Nanobody variants against an RNA-binding protein from Methanopyri

Target sequence: MSEDDRLYDMVIPLGTPADVIAEVEKRCNVKLVQRKIETGSGGKTTVLAFRGTKEDLEEARKVLRELMERKVEELSGSRRSDRS

Starting nanobody, numbered sequentially rather than by an antibody scheme: EVQLQESGGGLVQAGGSLRLSCAASGRTDDIYNMGWFRQAPGKEREFVAEIDVDIGLTYYADSVKGRFTISRDNAKNTVYLQMNSLKPEDTAVYYCAAFGLFSPEVIYWGQGTQVTVSS

In silico complex, binder last:
Amino acid sequence: MSEDDRLYDMVIPLGTPADVIAEVEKRCNVKLVQRKIETGSGGKTTVLAFRGTKEDLEEARKVLRELMERKVEELSGSRRSDRS
Amino acid sequence: EVQLQESGGGLVQAGGSLRLSCAASGRTDDIYNMGWFRQAPGKEREFVAEIDVDIGLTYYADSVKGRFTISRDNAKNTVYLQMNSLKPEDTAVYYCAAFGLFSPEVIYWGQGTQVTVSS
């Protein structure tokens, strides 16, 4: 196992639809994890993250953005066109 | 590695507006999202809003939808929070957050700016 197999966490924005999260985990070599993040003064906040190698997280980011752009277009009801 | 500088907090009457700003500097090329959290006395820090700095997708907590708007500048290293129709319940320290893709700090935090909404 090489040193380049180091794992990182990429935070997932709160409110990301669950079906988007599941699809990224299905399509990409990443794992959904829960992290507690220090906020200073001894406080913590909890976030969700994808855990993976650098290369796998780069792919997961691309897939997440693609799925989110598609989801936003669907929620708009009809295709927004470039009109002035 | 990443420094965040907030501004724009203050005292405002209920129903009023404030605009917060947060500028990121340092190694910002790995920042993929920026946003705002807030912490009221005696409560945990909570999510307010977030924006994808490259493609502009926005995310909001239900408690601020329709009243707050997050946006970014052309250079994608400054974000703004326009807060309209402010309520006493919005009183908190507002913290800028930046999310690093491969940073050992998963989230970079600003020092916070106080927003006080008086009725």
């Amino acid at each position: 196992m090489s040193e380049d197999d180091r794992l990182y966490d990429m935070v997932i924005p709160l409110g990301t639809p669950a079906d988007v999260i599941a699809e990224v985990e299905k399509r990409c070599n990443v794992k959904l994890v829960q992290r507690k993040i220090e906020t200073g003064s001894g406080g913590k906040t909890t976030v969700l993250a994808f855990r993976g190698t650098k290369e796998d997280l780069e792919e997961a980011r691309k897939v997440l953005r693609e799925l989110m752009e598609r989801k936003v277009e669907e929620l708009s009801g009809s295709r927004r066109s470039d009109r002035s | 590695e990443v420094q965040l500088q907030e501004s724009g907090g203050g005292l405002v009457q209920a129903g009023g507006s404030l605009r917060l700003s947060c500028a990121a500097s340092g190694r910002t090329d790995d920042i993929y999202n920026m946003g705002w959290f807030r912490q009221a006395p005696g409560k945990e820090r909570e999510f307010v809003a977030e924006i994808d700095v490259d493609i502009g997708l926005t995310y909001y907590a239900d408690s601020v939808k329709g009243r707050f708007t997050i946006s970014r500048d052309n250079a994608k290293n400054t974000v703004y929070l326009q807060m309209n129709s402010l309520k006493p319940e919005d009183t908190a320290v507002y913290y800028c957050a930046a999310f690093g893709l491969f940073s050992p700090e998963v989230i970079y935090w600003g020092q916070g700016t106080q927003v006080t909404v008086s009725s």

All structures here are computed models of the target with its binder, and the binding outcomes drawn from them are predictions, not measurements.

Variant 1. Binder I55 in CDR2 rests against target R65 and E69. In CDR3, F99 contacts target V11, L101 contacts target M10, and I107 contacts target V11 and I37. How does I55T+F99Y+L101M+I107Y compare with the starting design, the first incumbent? Result: It is predicted to bind far worse and is dropped. The model cannot place it reliably. The tyrosines may add too much bulk or polarity beside the target's hydrophobic strand residues, but no edit is isolated.

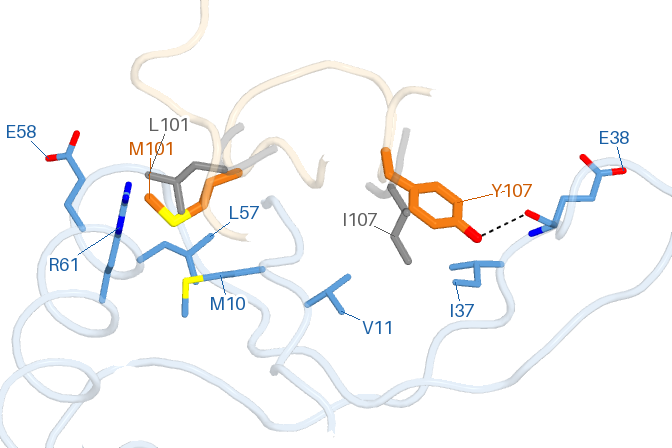
L101M and I107Y near target M10, V11, I37 and R61, with old side chains gray, new ones orange and target residues blue, as in all close-ups. The close-ups each come from a single predicted structure, whose polar contacts are dashed; a bond that most other predictions lack is treated as absent in the text.

Variant 2. Binder Y32 in CDR1 touches target M10 and R61 and hydrogen-bonds to the target's V11 backbone. Binder L101 meets target M10, and F102 lies against target Y8, K54 and E58. What does Y32H+L101F+F102W do? Result: The set is predicted to be neutral, and the incumbent stays. H32 has no lasting contact, F101 shifts to target R61, and W102 keeps target K54 and E58 but loses Y8. Larger rings in CDR3 seem tolerated, though gains and losses could be cancelling.

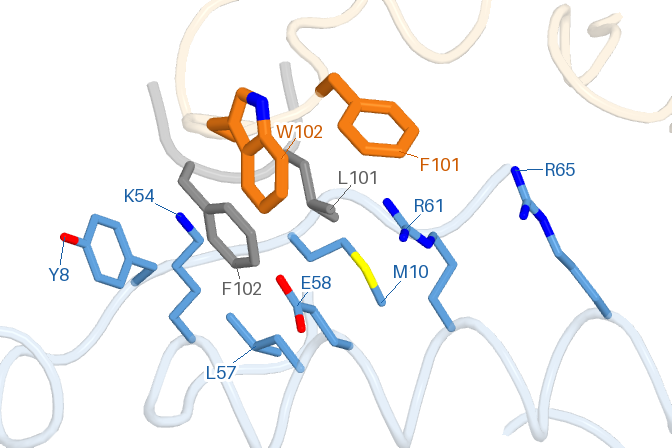
F102W and L101F near target Y8, M10, K54, E58 and R61.

Variant 3. In CDR2, binder L57 contacts target M68 and V72, and Y59 contacts target G15. Binder V106 and I107 both touch target I37, with I107 also reaching V11. How does L57F+Y59D+V106L+I107Y fare? Result: It underperforms badly in silico and is discarded. No dependable binding geometry emerges. Enlarging three hydrophobic side chains may crowd the interface, and I107Y is shared with variant 1, although its own effect is unknown.

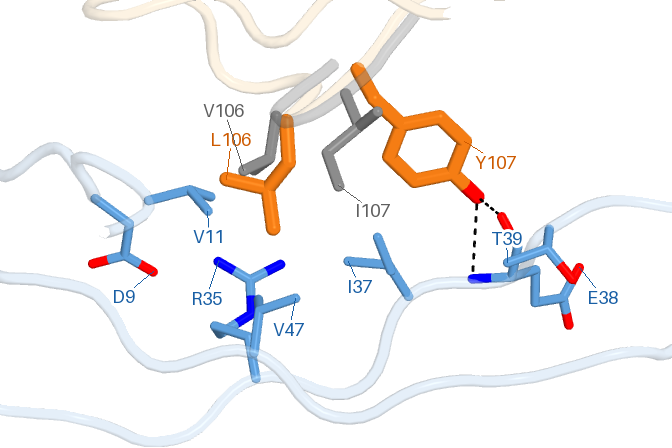
V106L and I107Y near target V11, R35 and I37.

Variant 4. Binder D29 in CDR1 has no persistent target contact, while D54 in CDR2 forms salt bridges with target R61 and R65. What follows from D29S+D54E? Result: The variant is expected to be a stronger binder and becomes the incumbent. S29 stays off the target, and E54 keeps the R65 bridge but not the one to R61. Binder L57 gains target R65 and E69 while losing V72, and I55 loses target E69. The longer acid may let CDR2 settle better against the helix, though D29S could also contribute.

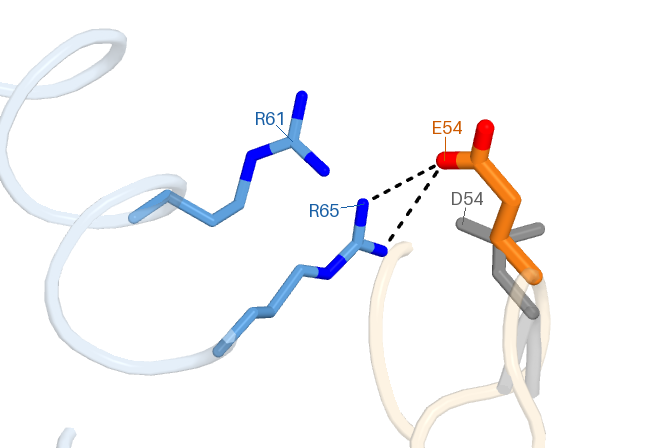
D54E with target R61 and R65.

Variant 5. Binder N33 in CDR1 grazes target P13, and I51 in CDR2 has no regular contact. Binder I55 touches target R65, and I107 touches target V11 and I37. What is the effect of N33E+I51K+I55T+I107V? Result: These edits are predicted to weaken binding sharply and are not kept. The modelled placement is uncertain. Position 51 usually points into a nanobody's core, where lysine would fit poorly, and a charge beside target P13 may also be costly.

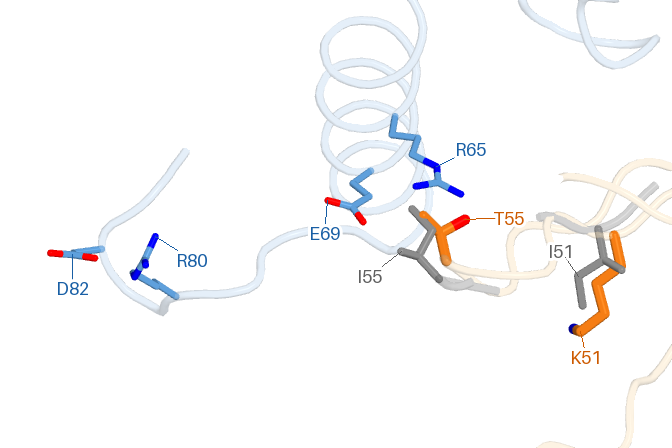
I55T and I51K, with target R65, E69, R80 and D82.

Variant 6. Binder L57 now lies against target R65, M68 and E69, while binder F102 spans target Y8, K54, L57 and E58. How does L57A+F102I compare? Result: It is expected to be a much weaker binder, so variant 4 stays. A57 loses its hold on the helix, and I102 only brushes target Y8. Binder E54 also loses its bridge to target R65, and framework W109 loses target T39. Shrinking both side chains probably removes too much buried surface.

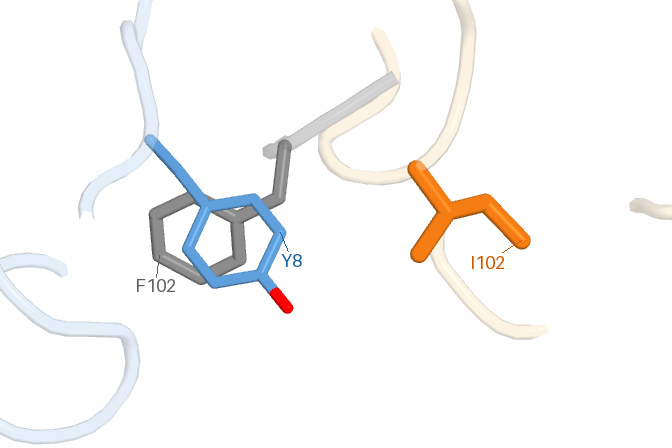
F102I and target Y8, with the earlier binder superimposed on the variant's pose.

Variant 7. Binder Y32 contacts target M10 and hydrogen-bonds to the target's V11 backbone, and E50 in CDR2 sits against target P13. Binder I55 and L57 lie along the target helix bearing R65. What does Y32F+E50F+I55F+L57G do? Result: The combination is predicted to be highly deleterious and is rejected. No trustworthy complex is obtained. Glycine removes the leucine's packing surface and F32 lacks a hydroxyl, although variant 2 tolerated losing the Y32 hydrogen bond. The added rings at 50 and 55 may also clash.

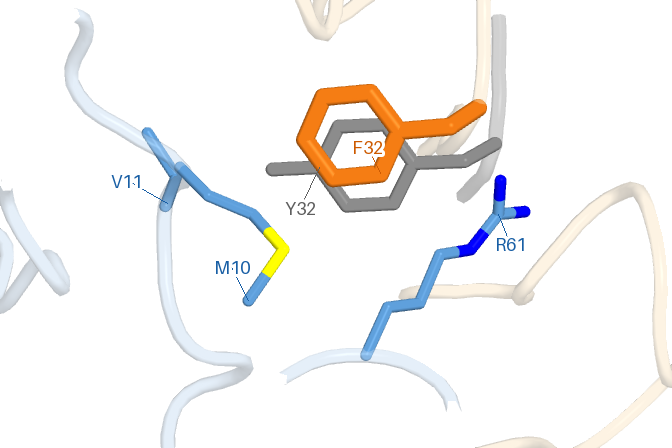
Y32F near target M10, V11 and R61.

Variant 8. Binder G56 in CDR2 makes no stable contact, whereas Y59 touches target P13, G15 and M68. How does G56E+Y59T fare? Result: It is predicted to bind worse, leaving the incumbent in place. E56 finds no partner, and T59 retains only target G15. The binder shifts, gaining contacts at target P13 and L14 while its L57 loses target R65 and E69. Threonine is probably too short to span the target's loop and helix, and replacing glycine may strain the CDR2 turn.

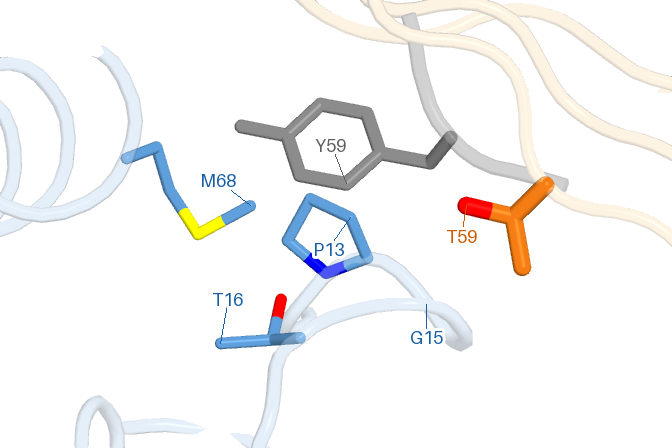
Y59T near target P13, G15, T16 and M68.

Variant 9. Binder N33 lightly touches target P13, binder L57 covers target R65, M68 and E69, and L101 contacts target M10. What happens with N33I+L57Q+L101I? Result: Binding is predicted to weaken greatly, and the edits are dropped. I33 sits against target P13 and I101 keeps target M10, but Q57 disengages. Despite new contacts at target L14 and V11, binder D52 loses its salt bridge to target R65, and W109 loses target T45. A polar residue at 57 plausibly loosens the grip on the helix.

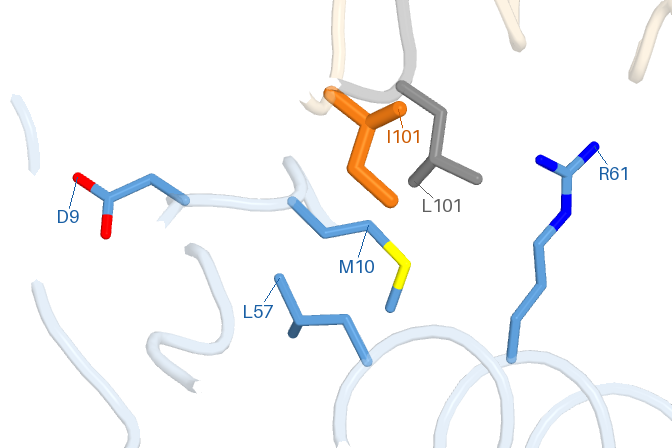
L101I near target D9, M10, L57 and R61.

Variant 10. Binder I55 leans on target R65, and L101 on target M10. What does I55T+L101M do? Result: The pair is predicted to be neutral and is not adopted. T55 keeps target R65, while M101 contacts target R61 instead of M10. Both positions seem to allow some variety, which points toward F99Y or I107Y as the trouble in variant 1.

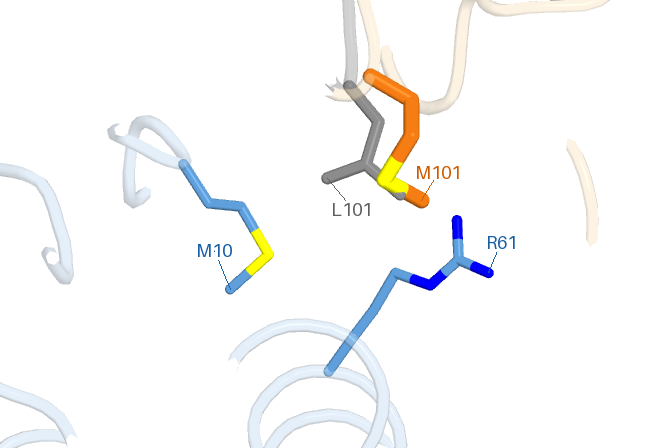
L101M with target M10 and R61.

Variant 11. Binder N33 skims target P13, E54 pairs with target R65, and V106 makes only glancing contact with target D9, V11 and R35. How does N33W+E54G+V106W compare? Result: It underperforms by a wide margin in silico and is set aside. Its position on the target is unresolved. Glycine cannot form the salt bridge, and light contacts at 33 and 106 need not mean there is room for tryptophan.

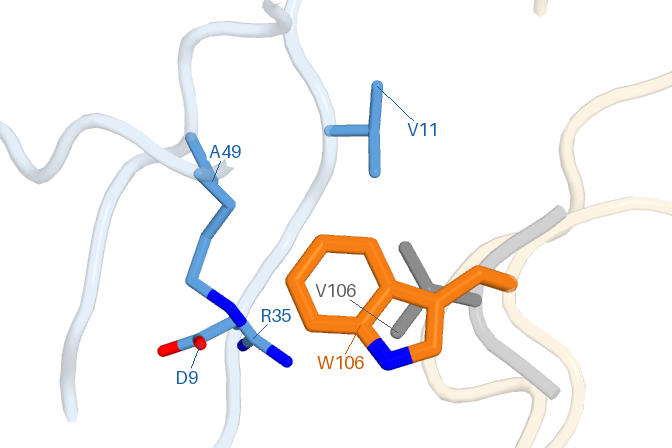
V106W near target D9, V11 and R35.

Variant 12. Binder E50 contacts target P13, binder L57 contacts target R65, M68 and E69, and V106 brushes target D9, V11 and R35. What is expected of E50Y+L57N+V106P? Result: It is expected to be a far weaker binder and is not retained. The model gives no reliable arrangement. Asparagine probably replaces the leucine's nonpolar surface poorly, while tyrosine could crowd target P13 and proline could distort CDR3.

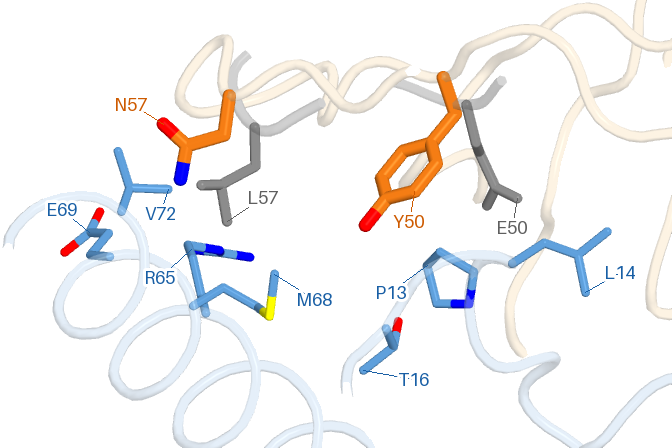
L57N and E50Y near target P13, L14, R65, M68 and E69.

Variant 13. Binder D52 in CDR2 forms a salt bridge with target R65, G56 has no lasting contact, and Y59 meets target P13, G15 and M68. What does D52N+G56A+Y59D do? Result: The set is predicted to be strongly deleterious, and variant 4 remains the incumbent. No convincing complex forms in the model. Neutralizing D52 removes a partner for the arginine, and D59 trades a broad ring for a small charge beside nonpolar residues. Either could matter.

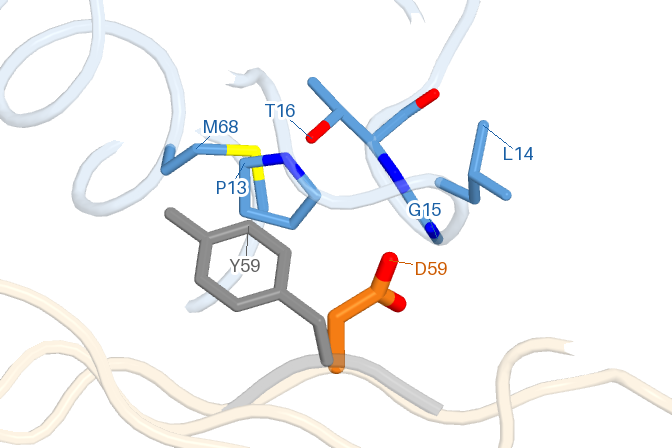
Y59D near target P13, G15 and M68, with the variant overlaid on the earlier design's pose.

Variant 14. Binder N33, faintly, and E50 both touch target P13. Binder I55 contacts target R65, and F99 contacts target V11. How does N33F+E50M+I55D+F99S fare? Result: It is predicted to bind much worse and is discarded. Each new residue keeps its predecessor's partner, and D55 adds a salt bridge to target R65. However, the binder shifts, its D52 switches from target R65 to R61, and its Y32 loses target M10 and V11. The added bridge apparently cannot offset the wider rearrangement.

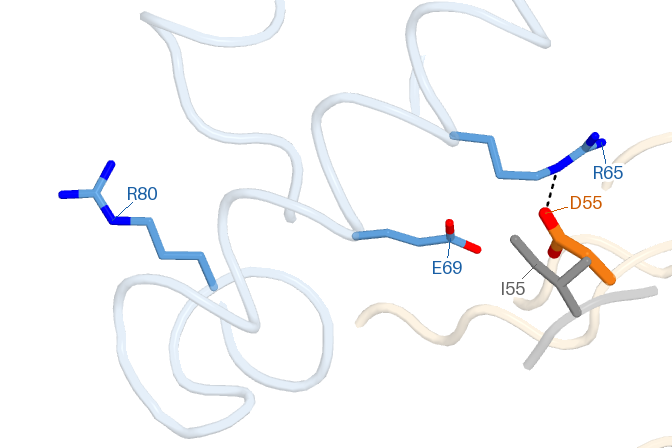
I55D near target R65, E69 and R80.

Variant 15. Binder I55 touches target R65, binder L57 touches target R65, M68 and E69, and Y59 reaches target P13, G15 and M68. What follows from I55E+L57E+Y59Q? Result: The edits are predicted to weaken binding severely and are rejected. The binder cannot be positioned with confidence. Acids might seem suited to target R65, but target E69 may repel them, and the hydrophobic cover over target M68 is likely lost.

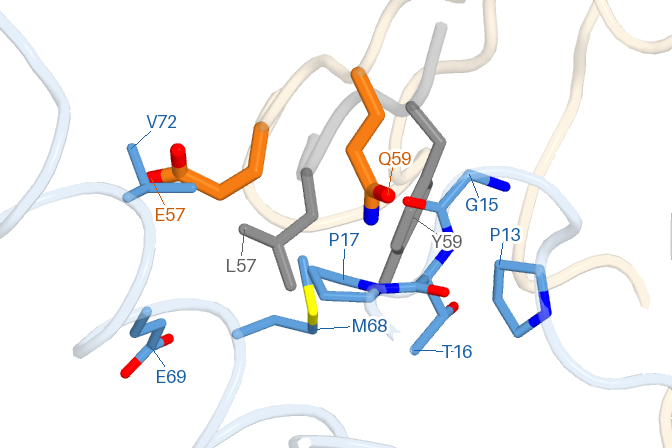
Y59Q and L57E near target P13, G15, M68 and E69.

Variant 16. Binder D30 in CDR1, and G100 and S103 in CDR3, have no consistent target contacts. Binder I107 touches target V11 and I37. How does D30G+G100V+S103D+I107V compare? Result: It outperforms the incumbent in silico and replaces it. V107 keeps only target I37, and the other new residues stay off the target, so the contacts do not explain the gain. Altered loop shape is one possibility. With I55T and I107V each tolerated somewhere, N33E and I51K become the likelier liabilities in variant 5.

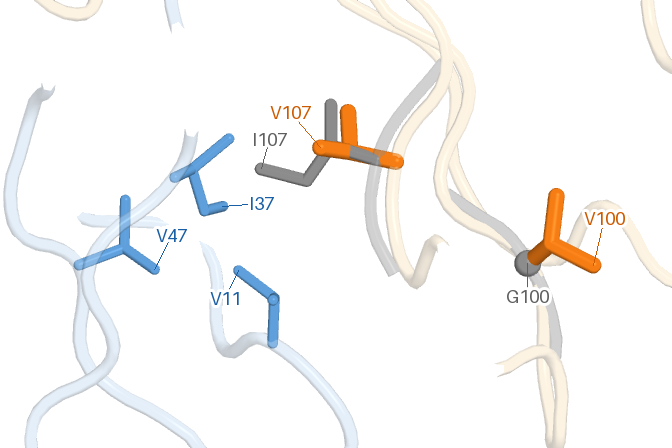
I107V and G100V near target V11, I37 and V47.

Variant 17. Binder N33 grazes target P13. In CDR3, F99 contacts target V11, F102 covers target Y8, K54, L57 and E58, and P104 just reaches target R35. What does N33S+F99L+F102S+P104V do? Result: It is predicted to bind far worse, so variant 16 stays. S33 loses contact and L99 keeps target V11, while the backbones of S102 and V104 hydrogen-bond to target D9 and R35, respectively. The binder shifts, its L101 moves from target R61 to Y8 and K54, and its D52 and L57 lose target R65. The new bonds probably cannot replace the ring at 102.

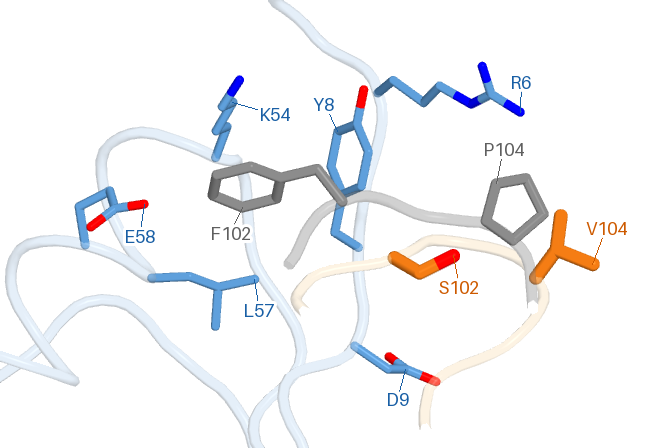
F102S and P104V near target Y8, D9, K54, L57 and E58.

Variant 18. Binder I55 contacts target R65, E105 in CDR3 has no stable contact, and V106 lies against target V11 and R35. How does I55T+E105K+V106N fare? Result: The set is predicted to be beneficial and becomes the incumbent. T55 keeps target R65, and K105 stays off the target. N106 still touches target V11 and adds hydrogen bonds to target R35 and the D9 backbone. A small amide plausibly suits this partly polar strand surface, though the three edits are not separated.

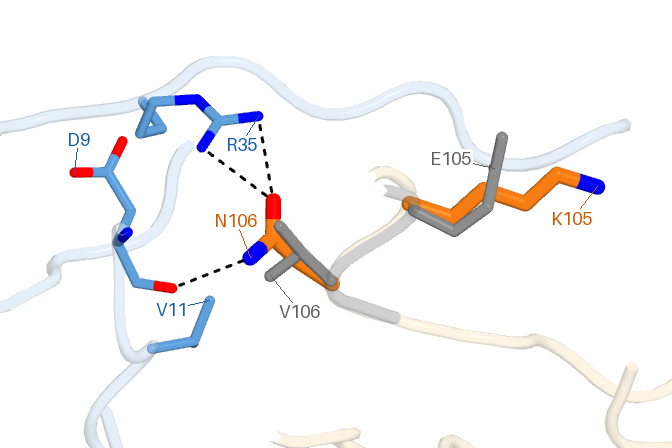
V106N and E105K near target D9, V11 and R35.

The best design overall is variant 18, which is predicted to bind far better than the start and has a confidently modelled interface. It carries D29S+D30G+D54E+I55T+G100V+S103D+E105K+V106N+I107V.

Final sequence: EVQLQESGGGLVQAGGSLRLSCAASGRTSGIYNMGWFRQAPGKEREFVAEIDVETGLTYYADSVKGRFTISRDNAKNTVYLQMNSLKPEDTAVYYCAAFVLFDPKNVYWGQGTQVTVSS

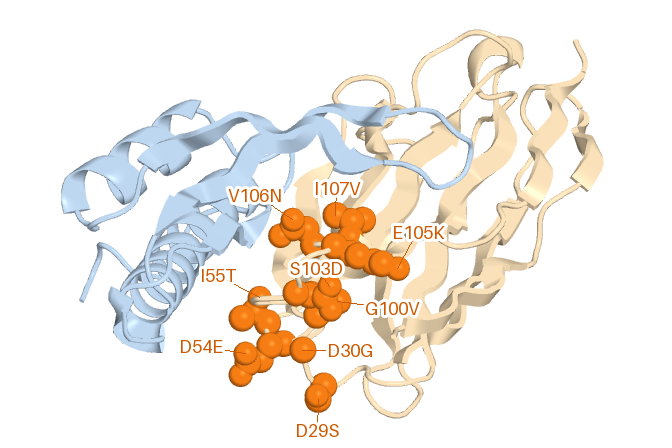
The whole final complex, with the target pale blue, the binder pale orange and side chains that differ from the start as orange spheres.

What does this target want from a binder? Along its helix, the predictions favor acids at binder 52 and 54: in the final model both pair with target R65, and E54 also reaches R61. They favor leucine at binder 57 over target R65, M68 and E69, tyrosine at 59 between target M68 and the P13 loop, and a large aromatic at 102 against target Y8, K54, L57 and E58. Binder 55 accepts isoleucine or threonine, and 101 tolerates several hydrophobic residues.

Along the target's strands, the favored arrangement has binder F99 on target V11, a compact hydrophobic residue at 107 on target I37, and asparagine at 106 bonding to target D9 and R35. Binder Y32 adds contacts at target M10 and V11, though it seems replaceable. The unedited framework also takes part, with binder F47 on target L14 and G15, and binder R45 and W109 on target T39 and T45.

The predictions disfavor shrinking 59 or 102, removing the acids at 52 or 54, and placing bulky rings at 106 or 107. Every variant that replaces binder N33, E50, L57 or F99 is also predicted to bind far worse. Because all of these edits come in combinations, they are cautions about positions rather than proof against any single substitution.